The target is bacterial thioredoxin.

Target sequence: MSNVGKTDQASFDTDVINSDKPVLVDFWAEWCGPCRTLAPVLDEVAGEVGENAKILKVNVDENGDLAQKYGIRGIPTMIFFKNGEPAKTLVGLQGKDEIKKTLEELA

Starting nanobody, numbered sequentially along the chain: QLQLVESGGGLVQAGGSLRLSCTASGSADGMGWFRQGPGKEREFVAVIDLYDGRTYYVDSVKGRFTISRDNAKNTLYLQMNSLKSEDTAVYYCAALRDIRGILQFYWGKGTRVTVSS

Predicted structure:
């Protein structure tokens, strides 16, 4: 069972923009091999950061307008939000330590 | 260097069939079809993983469209049966390369499919 939540166009303001803690948003698709490789890494990060940050995913096949708004040109792409604004972007597979460090730097 | 050339688009009556082809000039880790209808954003249609052969389809085309690949000809096909007016779109061939964990997209020029009532 994943500790990573999901969001979409309808919920994005509540889940991400109005969040009082850092939010990692993972843009992904089911047909994306590297995205599937990243998924367990994000589960581990979510468990380790606990209540200090949110980790959410956006399916780009279902949320094309969000992917367009944030300029997604390849997947996976992780955008880290702080105070409702994009603060950092990591593109492609990343290790647990880099993702976790990035979230901690934004806390 | 990766070039994609689509063909097979055209005008077809609802209920009809078309077969799209896409020839790639190089290797890829996956290939697929995306489409952009009038006034809509580009949407996923079908993808085939070129290593394990897994296929993925958007729900609206399941049972009607079949993606396949001829590896010897480096050619991707989309068989479109039971076409509906909502299938009207420019269809783009896409190649997917996994470069150091980034799945990069490479796009063809597109081929127009018009489904008349």
């Amino acid at each position: 069972m994943s500790n990573v939540g999901k969001t979409d166009q309808a919920s994005f303001d509540t889940d991400v923009i109005n969040s009082d803690k850092p939010v990692l948003v993972d843009f992904w698709a089911e047909w994306c091999g590297p995205c599937r490789t990243l998924a367990p890494v994000l589960d581990e990060v979510a468990g380790e950061v606990g209540e200090n940050a949110k980790i959410l995913k956006v399916n780009v096949d279902e949320n094309g307008d969000l992917a367009q708004k944030y300029g997604i040109r390849g997947i996976p792409t992780m955008i880290f939000f702080k105070n409702g604004e994009p603060a950092k972007t990591l593109v492609g597979l990343q290790g647990k330590d880099e993702i976790k460090k990035t979230l901690e730097e934004l806390a | 260097q990766l070039q994609l050339v689509e063909s097979g688009g055209g005008l077809v009556q609802a209920g009809g069939s078309l077969r799209l082809s896409c020839t790639a000039s190089g290797s890829a880790d996956g290939m697929g079809w995306f489409r952009q209808g009038p006034g809509k954003e580009r949407e996923f249609v079908a993808v085939i993983d070129l290593y394990d052969g897994r296929t993925y389809y958007v729900d609206s085309v399941k049972g009607r469209f079949t993606i396949s690949r001829d590896n010897a000809k480096n050619t991707l096909y989309l068989q479109m049966n039971s076409l509906k007016s909502e299938d009207t779109a420019v269809y783009y061939c896409a190649a997917l390369r996994d470069i150091r964990g980034i799945l990069q997209f490479y796009w063809g020029k597109g081929t127009r499919v018009t489904v008349s009532s």

All structures and binding effects described here come from computation rather than measurement.

## Trial 1: I102V and Q104I

Together, the changes I102V and Q104I are expected to leave the complex about as stable as it is with the starting design. In the variant, binder V102 lies against target G74, I75, V91 and G92, while binder I104 only grazes target R73 and G74. The starting design cannot be placed reliably on the target, so there are no earlier contacts to compare. It remains the template, meaning the best design so far and the one on which the next change is made.

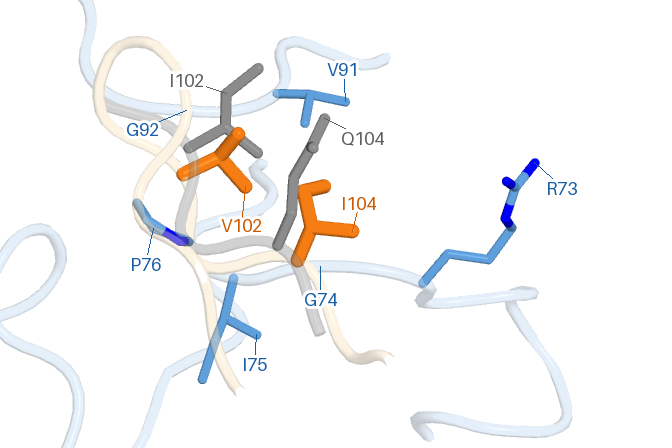
I102V and Q104I are shown near target R73, G74, I75, P76, V91 and G92, with old side chains in gray, new ones in orange and target residues in blue. Throughout, dashed lines are the polar contacts of just the one model drawn; only those that persist from model to model count as bonds in the text.

## Trial 2: G101N and F105V

The complex formed by the binder bearing G101N and F105V is likely looser than that formed by the template. One change gives a flexible glycine a polar side chain, and the other replaces an aromatic ring with a small branched group. Neither design has a dependable binding geometry, so contacts cannot explain the result. Both changes are dropped.

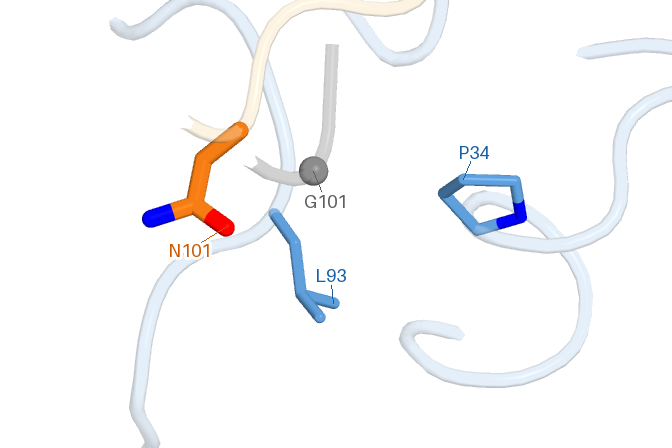
G101N is shown with target P34 and L93.

## Trial 3: V47I

With V47I, modelled binding holds roughly steady. Isoleucine adds a carbon while keeping the branched, hydrophobic character of valine. The binder's placement is uncertain both before and after this conservative change, leaving no contacts to interpret. The template keeps V47.

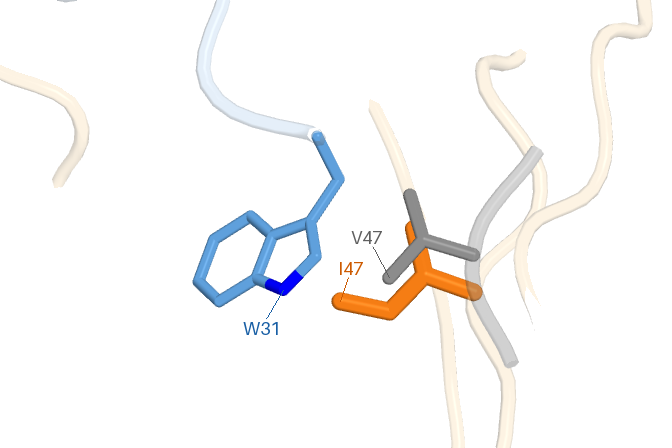
V47I is shown with target W31.

## Trial 4: F105Y

Carrying F105Y, the binder is predicted to bind less well than the template. Tyrosine preserves the ring but adds a hydroxyl, which is generally costly to bury without a hydrogen-bond partner. Whether that applies here is unclear, because neither design settles convincingly on the target. F105 stays.

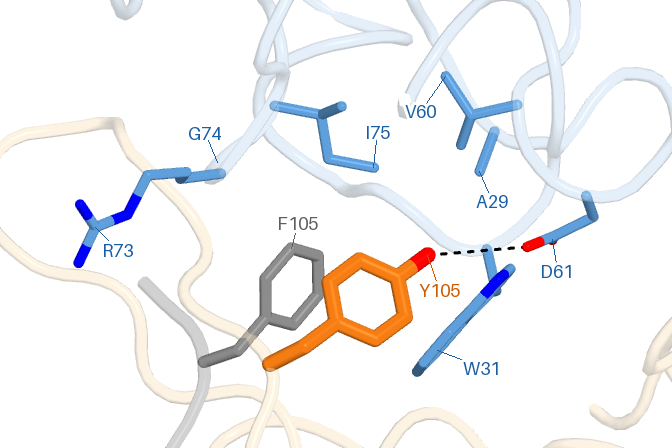
F105Y is shown with target A29, W31, V60, D61, R73, G74 and I75.

## Trial 5: G30L

G30L is expected to strengthen the complex. Where the template has no reliable placement, the variant takes a defined position, with binder L30 against target W31. Glycine has no side chain to offer the broad indole ring of a tryptophan, so the leucine plausibly helps by covering nonpolar surface. In this arrangement, binder V47, L96 and F105 also meet target W31. G30L is carried forward into the new template.

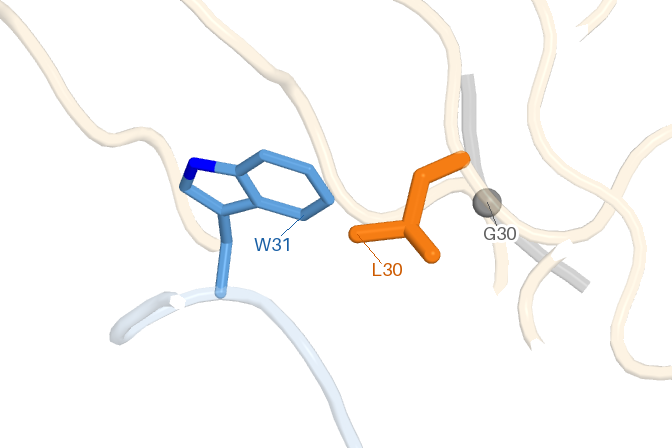
G30L is shown with target W31.

## Trial 6: L30F and Y51H

With L30F and Y51H in the binder, the complex is likely looser than with the template. Binder F30 rests on target W31, as L30 does, while neither tyrosine nor histidine at binder position 51 makes a consistent contact. The rigid phenyl ring may fit the indole less well than leucine, but an indirect effect of Y51H cannot be excluded. Neither change is kept.

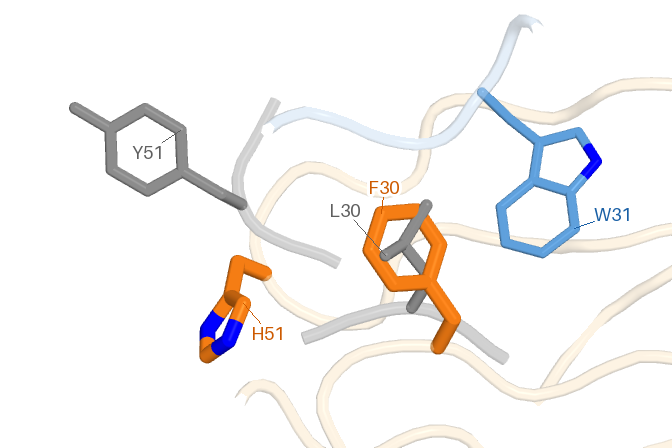
L30F and Y51H are shown with target W31.

## Trial 7: V47W

On introducing V47W, computed binding drops sharply. Binder V47 sits against target W31 in the template, whereas the variant no longer has a well-defined position on the target. A likely reading is that a bulky indole cannot fit where valine does, among the other side chains gathered around target W31. This agrees with the much smaller enlargement in V47I being about neutral, albeit on the starting design. V47 is retained.

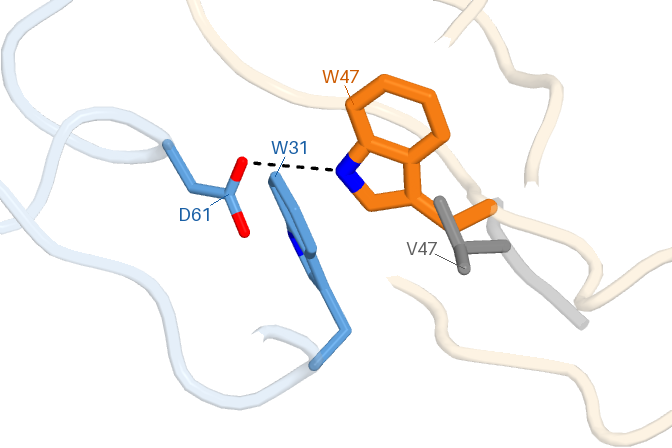
V47W is shown with target W31 and D61.

## Trial 8: L96E and F105M

Carrying L96E and F105M, the binder is predicted to be severely impaired relative to the template. Before the changes, binder L96 touches target W31, and binder F105 spans target W31, R73 and G74. Afterward, the binding geometry is uncertain. Glutamate would bring a charge into a hydrophobic cluster, and methionine would remove a flat ring from it. Either could be harmful, and this trial does not separate them. The template stands.

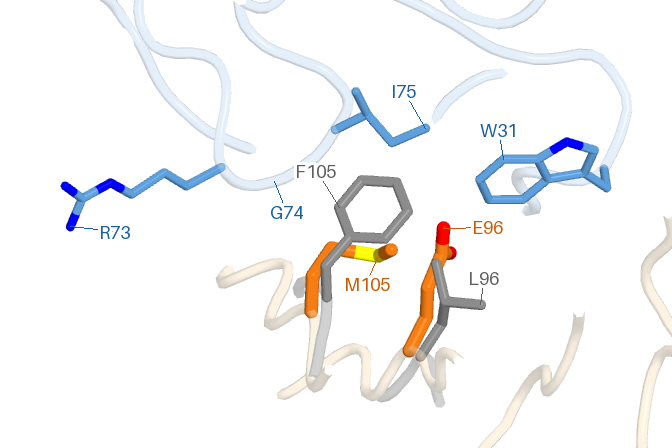
L96E and F105M are shown with target W31, R73, G74 and I75, with the variant laid onto the earlier design's pose.

## Trial 9: F105V

F105V, now on its own, is expected to weaken the complex. The template's phenylalanine lies across target W31, R73 and G74, but with valine the binder cannot be positioned with confidence. Valine is probably too short to bridge the tryptophan and the neighboring loop. Since tyrosine also fares worse on the starting design, the position appears to favor both the reach and the nonpolar tip of phenylalanine, which is kept.

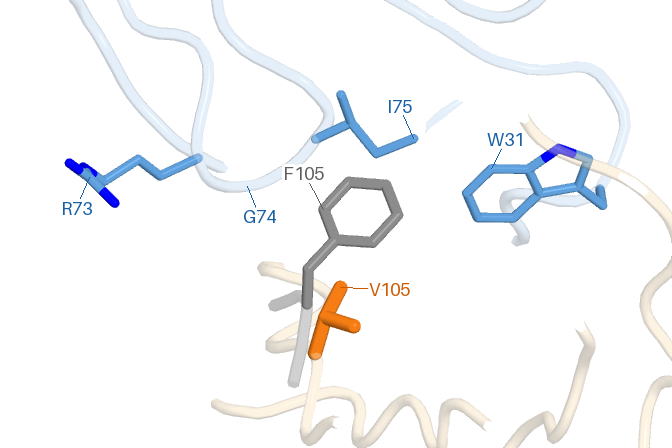
F105V is shown with target W31, R73, G74 and I75.

## Trial 10: L30I and V47M

The binder bearing L30I and V47M likely forms a looser complex than the template does. Both original residues contact target W31, and the variant lacks a trustworthy placement. The replacements are still hydrophobic, which points toward shape as the difficulty: isoleucine branches closer to the backbone than leucine, and methionine is longer and more flexible than valine. Their separate effects are unknown, and both are set aside.

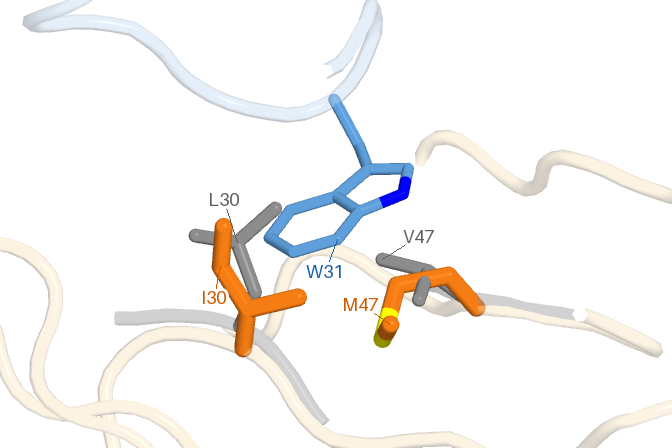
L30I and V47M are shown with target W31.

## Trial 11: I102A

With I102A, modelled binding rises substantially. Binder I102 presses against target G74, V91 and G92, whereas A102 only brushes target I75, P76, V91 and G92. The side chain thus makes lighter contact in the better-ranked design.

One interpretation is that isoleucine crowds this surface, and that a methyl group lets the surrounding binder loop seat more comfortably. Valine, tried alongside Q104I in trial 1 without a predicted gain, keeps the branch near the backbone and may give too little relief. I102A joins G30L in the template.

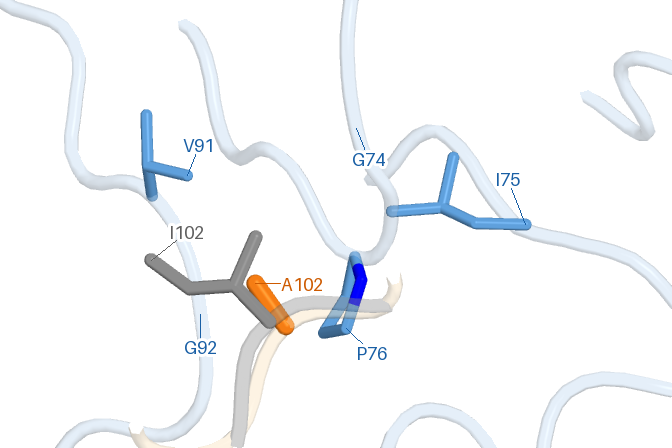
I102A is shown with target G74, I75, P76, V91 and G92.

## Trial 12: L30I and Y56K

Carrying L30I and Y56K, the binder has poorer predicted binding than the template. Binder I30 still meets target W31. Binder position 56 trades tyrosine's packing against W31 for a salt bridge from lysine to target E30. Elsewhere, binder F105 gains contact with target I75, and binder E41 comes close to target D65, which is also negatively charged.

An exposed salt bridge may not repay the lost aromatic packing, although the charge repulsion or the altered branching at binder position 30 could also be responsible. Neither change is carried forward.

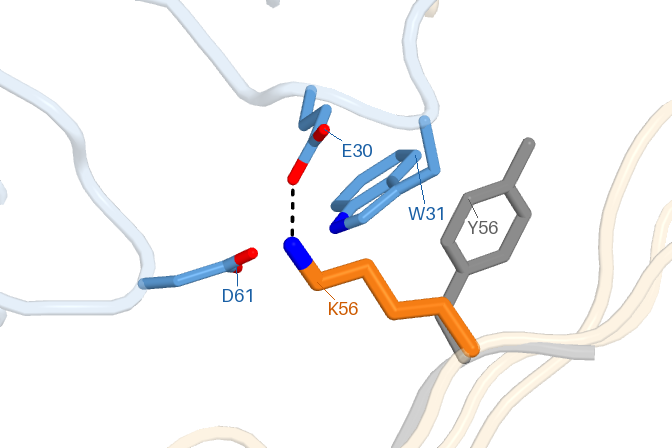
Y56K is shown with target E30, W31 and D61.

## Trial 13: D98I

D98I is expected to weaken the complex. Binder D98 only skims target P34, and isoleucine packs more fully against that proline. At the same time, binder L103 loses its own contact with P34. The new side chain may therefore displace a better-placed neighbor, so that a local gain in packing carries a cost elsewhere in the loop. The template keeps D98.

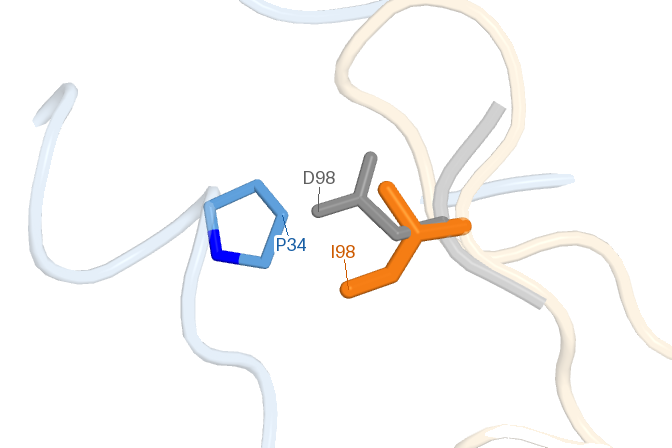
D98I is shown with target P34.

## Trial 14: L103Y

The complex formed with L103Y is likely much looser than that formed by the template. Like leucine, the tyrosine contacts target W31, C32 and P34, and its backbone hydrogen-bonds to the backbone of target I75. The one new feature is that binder E41 approaches the like charge of target D65. These contacts do not readily explain so large an effect, though a longer, more polar side chain may fit this nonpolar site poorly. L103 stays.

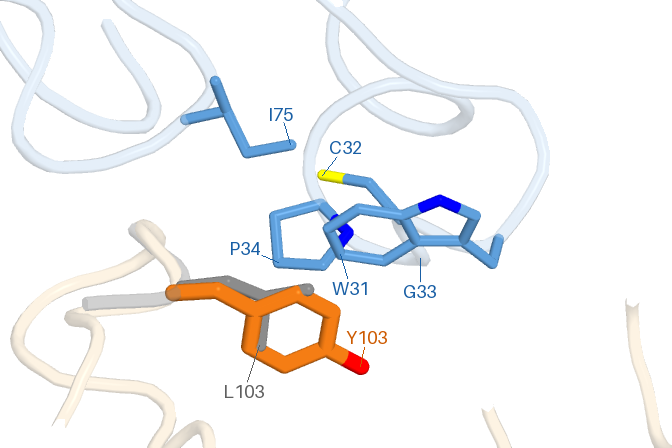
L103Y is shown with target W31, C32, G33, P34 and I75.

## Trial 15: G101K and Q104I

When G101K and Q104I are made together, computed binding rises. Binder K101 preserves the backbone-to-backbone hydrogen bond that glycine makes with target L93 and adds packing against that leucine. The hydrocarbon stretch of lysine can serve as a nonpolar surface, and no salt bridge appears. At binder position 104, glutamine lightly touches target R73, G74 and V91, while isoleucine lightly touches only R73 and G74.

The added packing is a plausible source of the gain, but neither change is tested alone, so the credit belongs to the pair. Both enter the template.

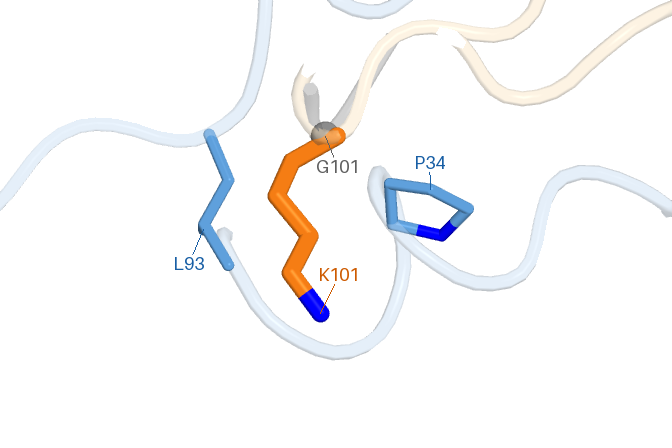
G101K is shown with target P34 and L93.

## Trial 16: Y56L

Carrying Y56L, the binder is predicted to bind more weakly than the template. Binder Y56 lies against both target E30 and W31, whereas leucine reaches only W31. Binder F105 also loses its packing against target R73, although binder E41 gains a hydrogen bond to the backbone of target G64. The broad tyrosine ring seems to cover this edge of the site better than an aliphatic chain, a reading consistent with the lysine variant in trial 12. Y56 is retained.

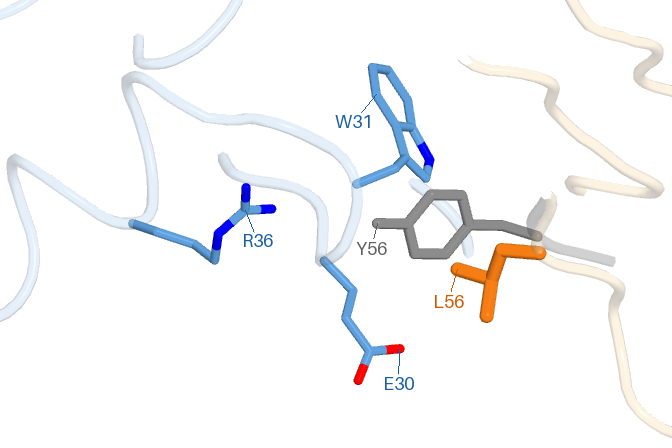
Y56L is shown with target E30, W31 and R36.

## The best design and what the target favors

The best design carries G30L, G101K, I102A and Q104I. It is predicted to bind far better than the starting design, and its interface is modelled with confidence.

Final sequence: QLQLVESGGGLVQAGGSLRLSCTASGSADLMGWFRQGPGKEREFVAVIDLYDGRTYYVDSVKGRFTISRDNAKNTLYLQMNSLKSEDTAVYYCAALRDIRKALIFYWGKGTRVTVSS

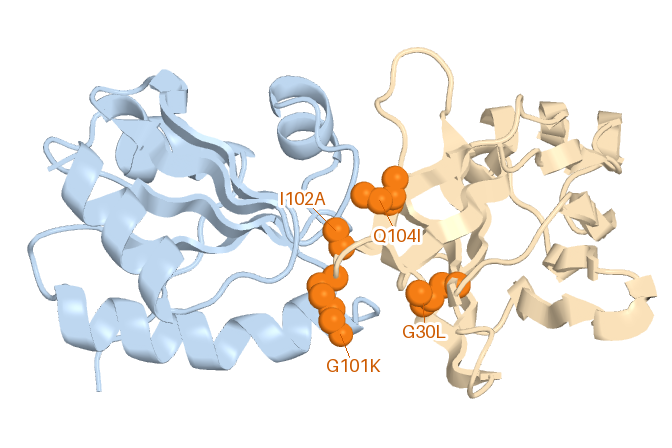
The whole final complex is shown with the target in pale blue, the binder in pale orange and the side chains that differ from the start as orange spheres.

The predictions favor a binder that surrounds target W31 with well-fitted hydrophobic and aromatic side chains, here L30, F44, V47, Y56, L96, L103 and F105. Several also reach neighboring surface: F44 meets target D61, Y56 meets target E30, L103 meets target C32 and P34, and F105 extends across target R73 to I75. Backbone hydrogen bonds hold the binder's long loop in place, joining binder K101, L103 and F105 to target L93, I75 and R73, respectively.

Shape appears to matter as well as hydrophobicity. The favored binder residues are leucine at 30 and 103, a compact branched side chain at 47, tyrosine at 56, phenylalanine at 105 and a small alanine at 102. Lysine at 101 and isoleucine at 104 are supported as a pair, and the case for a nonpolar residue at 96 rests on its contact and a combined trial.

The predictions argue against a bulky ring at binder position 47, tyrosine at 103 or 105, and the loss of the ring at 56 or 105. They also suggest caution about bringing the charge of binder E41 close to that of target D65, and about adding a contact, as at position 98, at the expense of existing packing around target W31 and P34.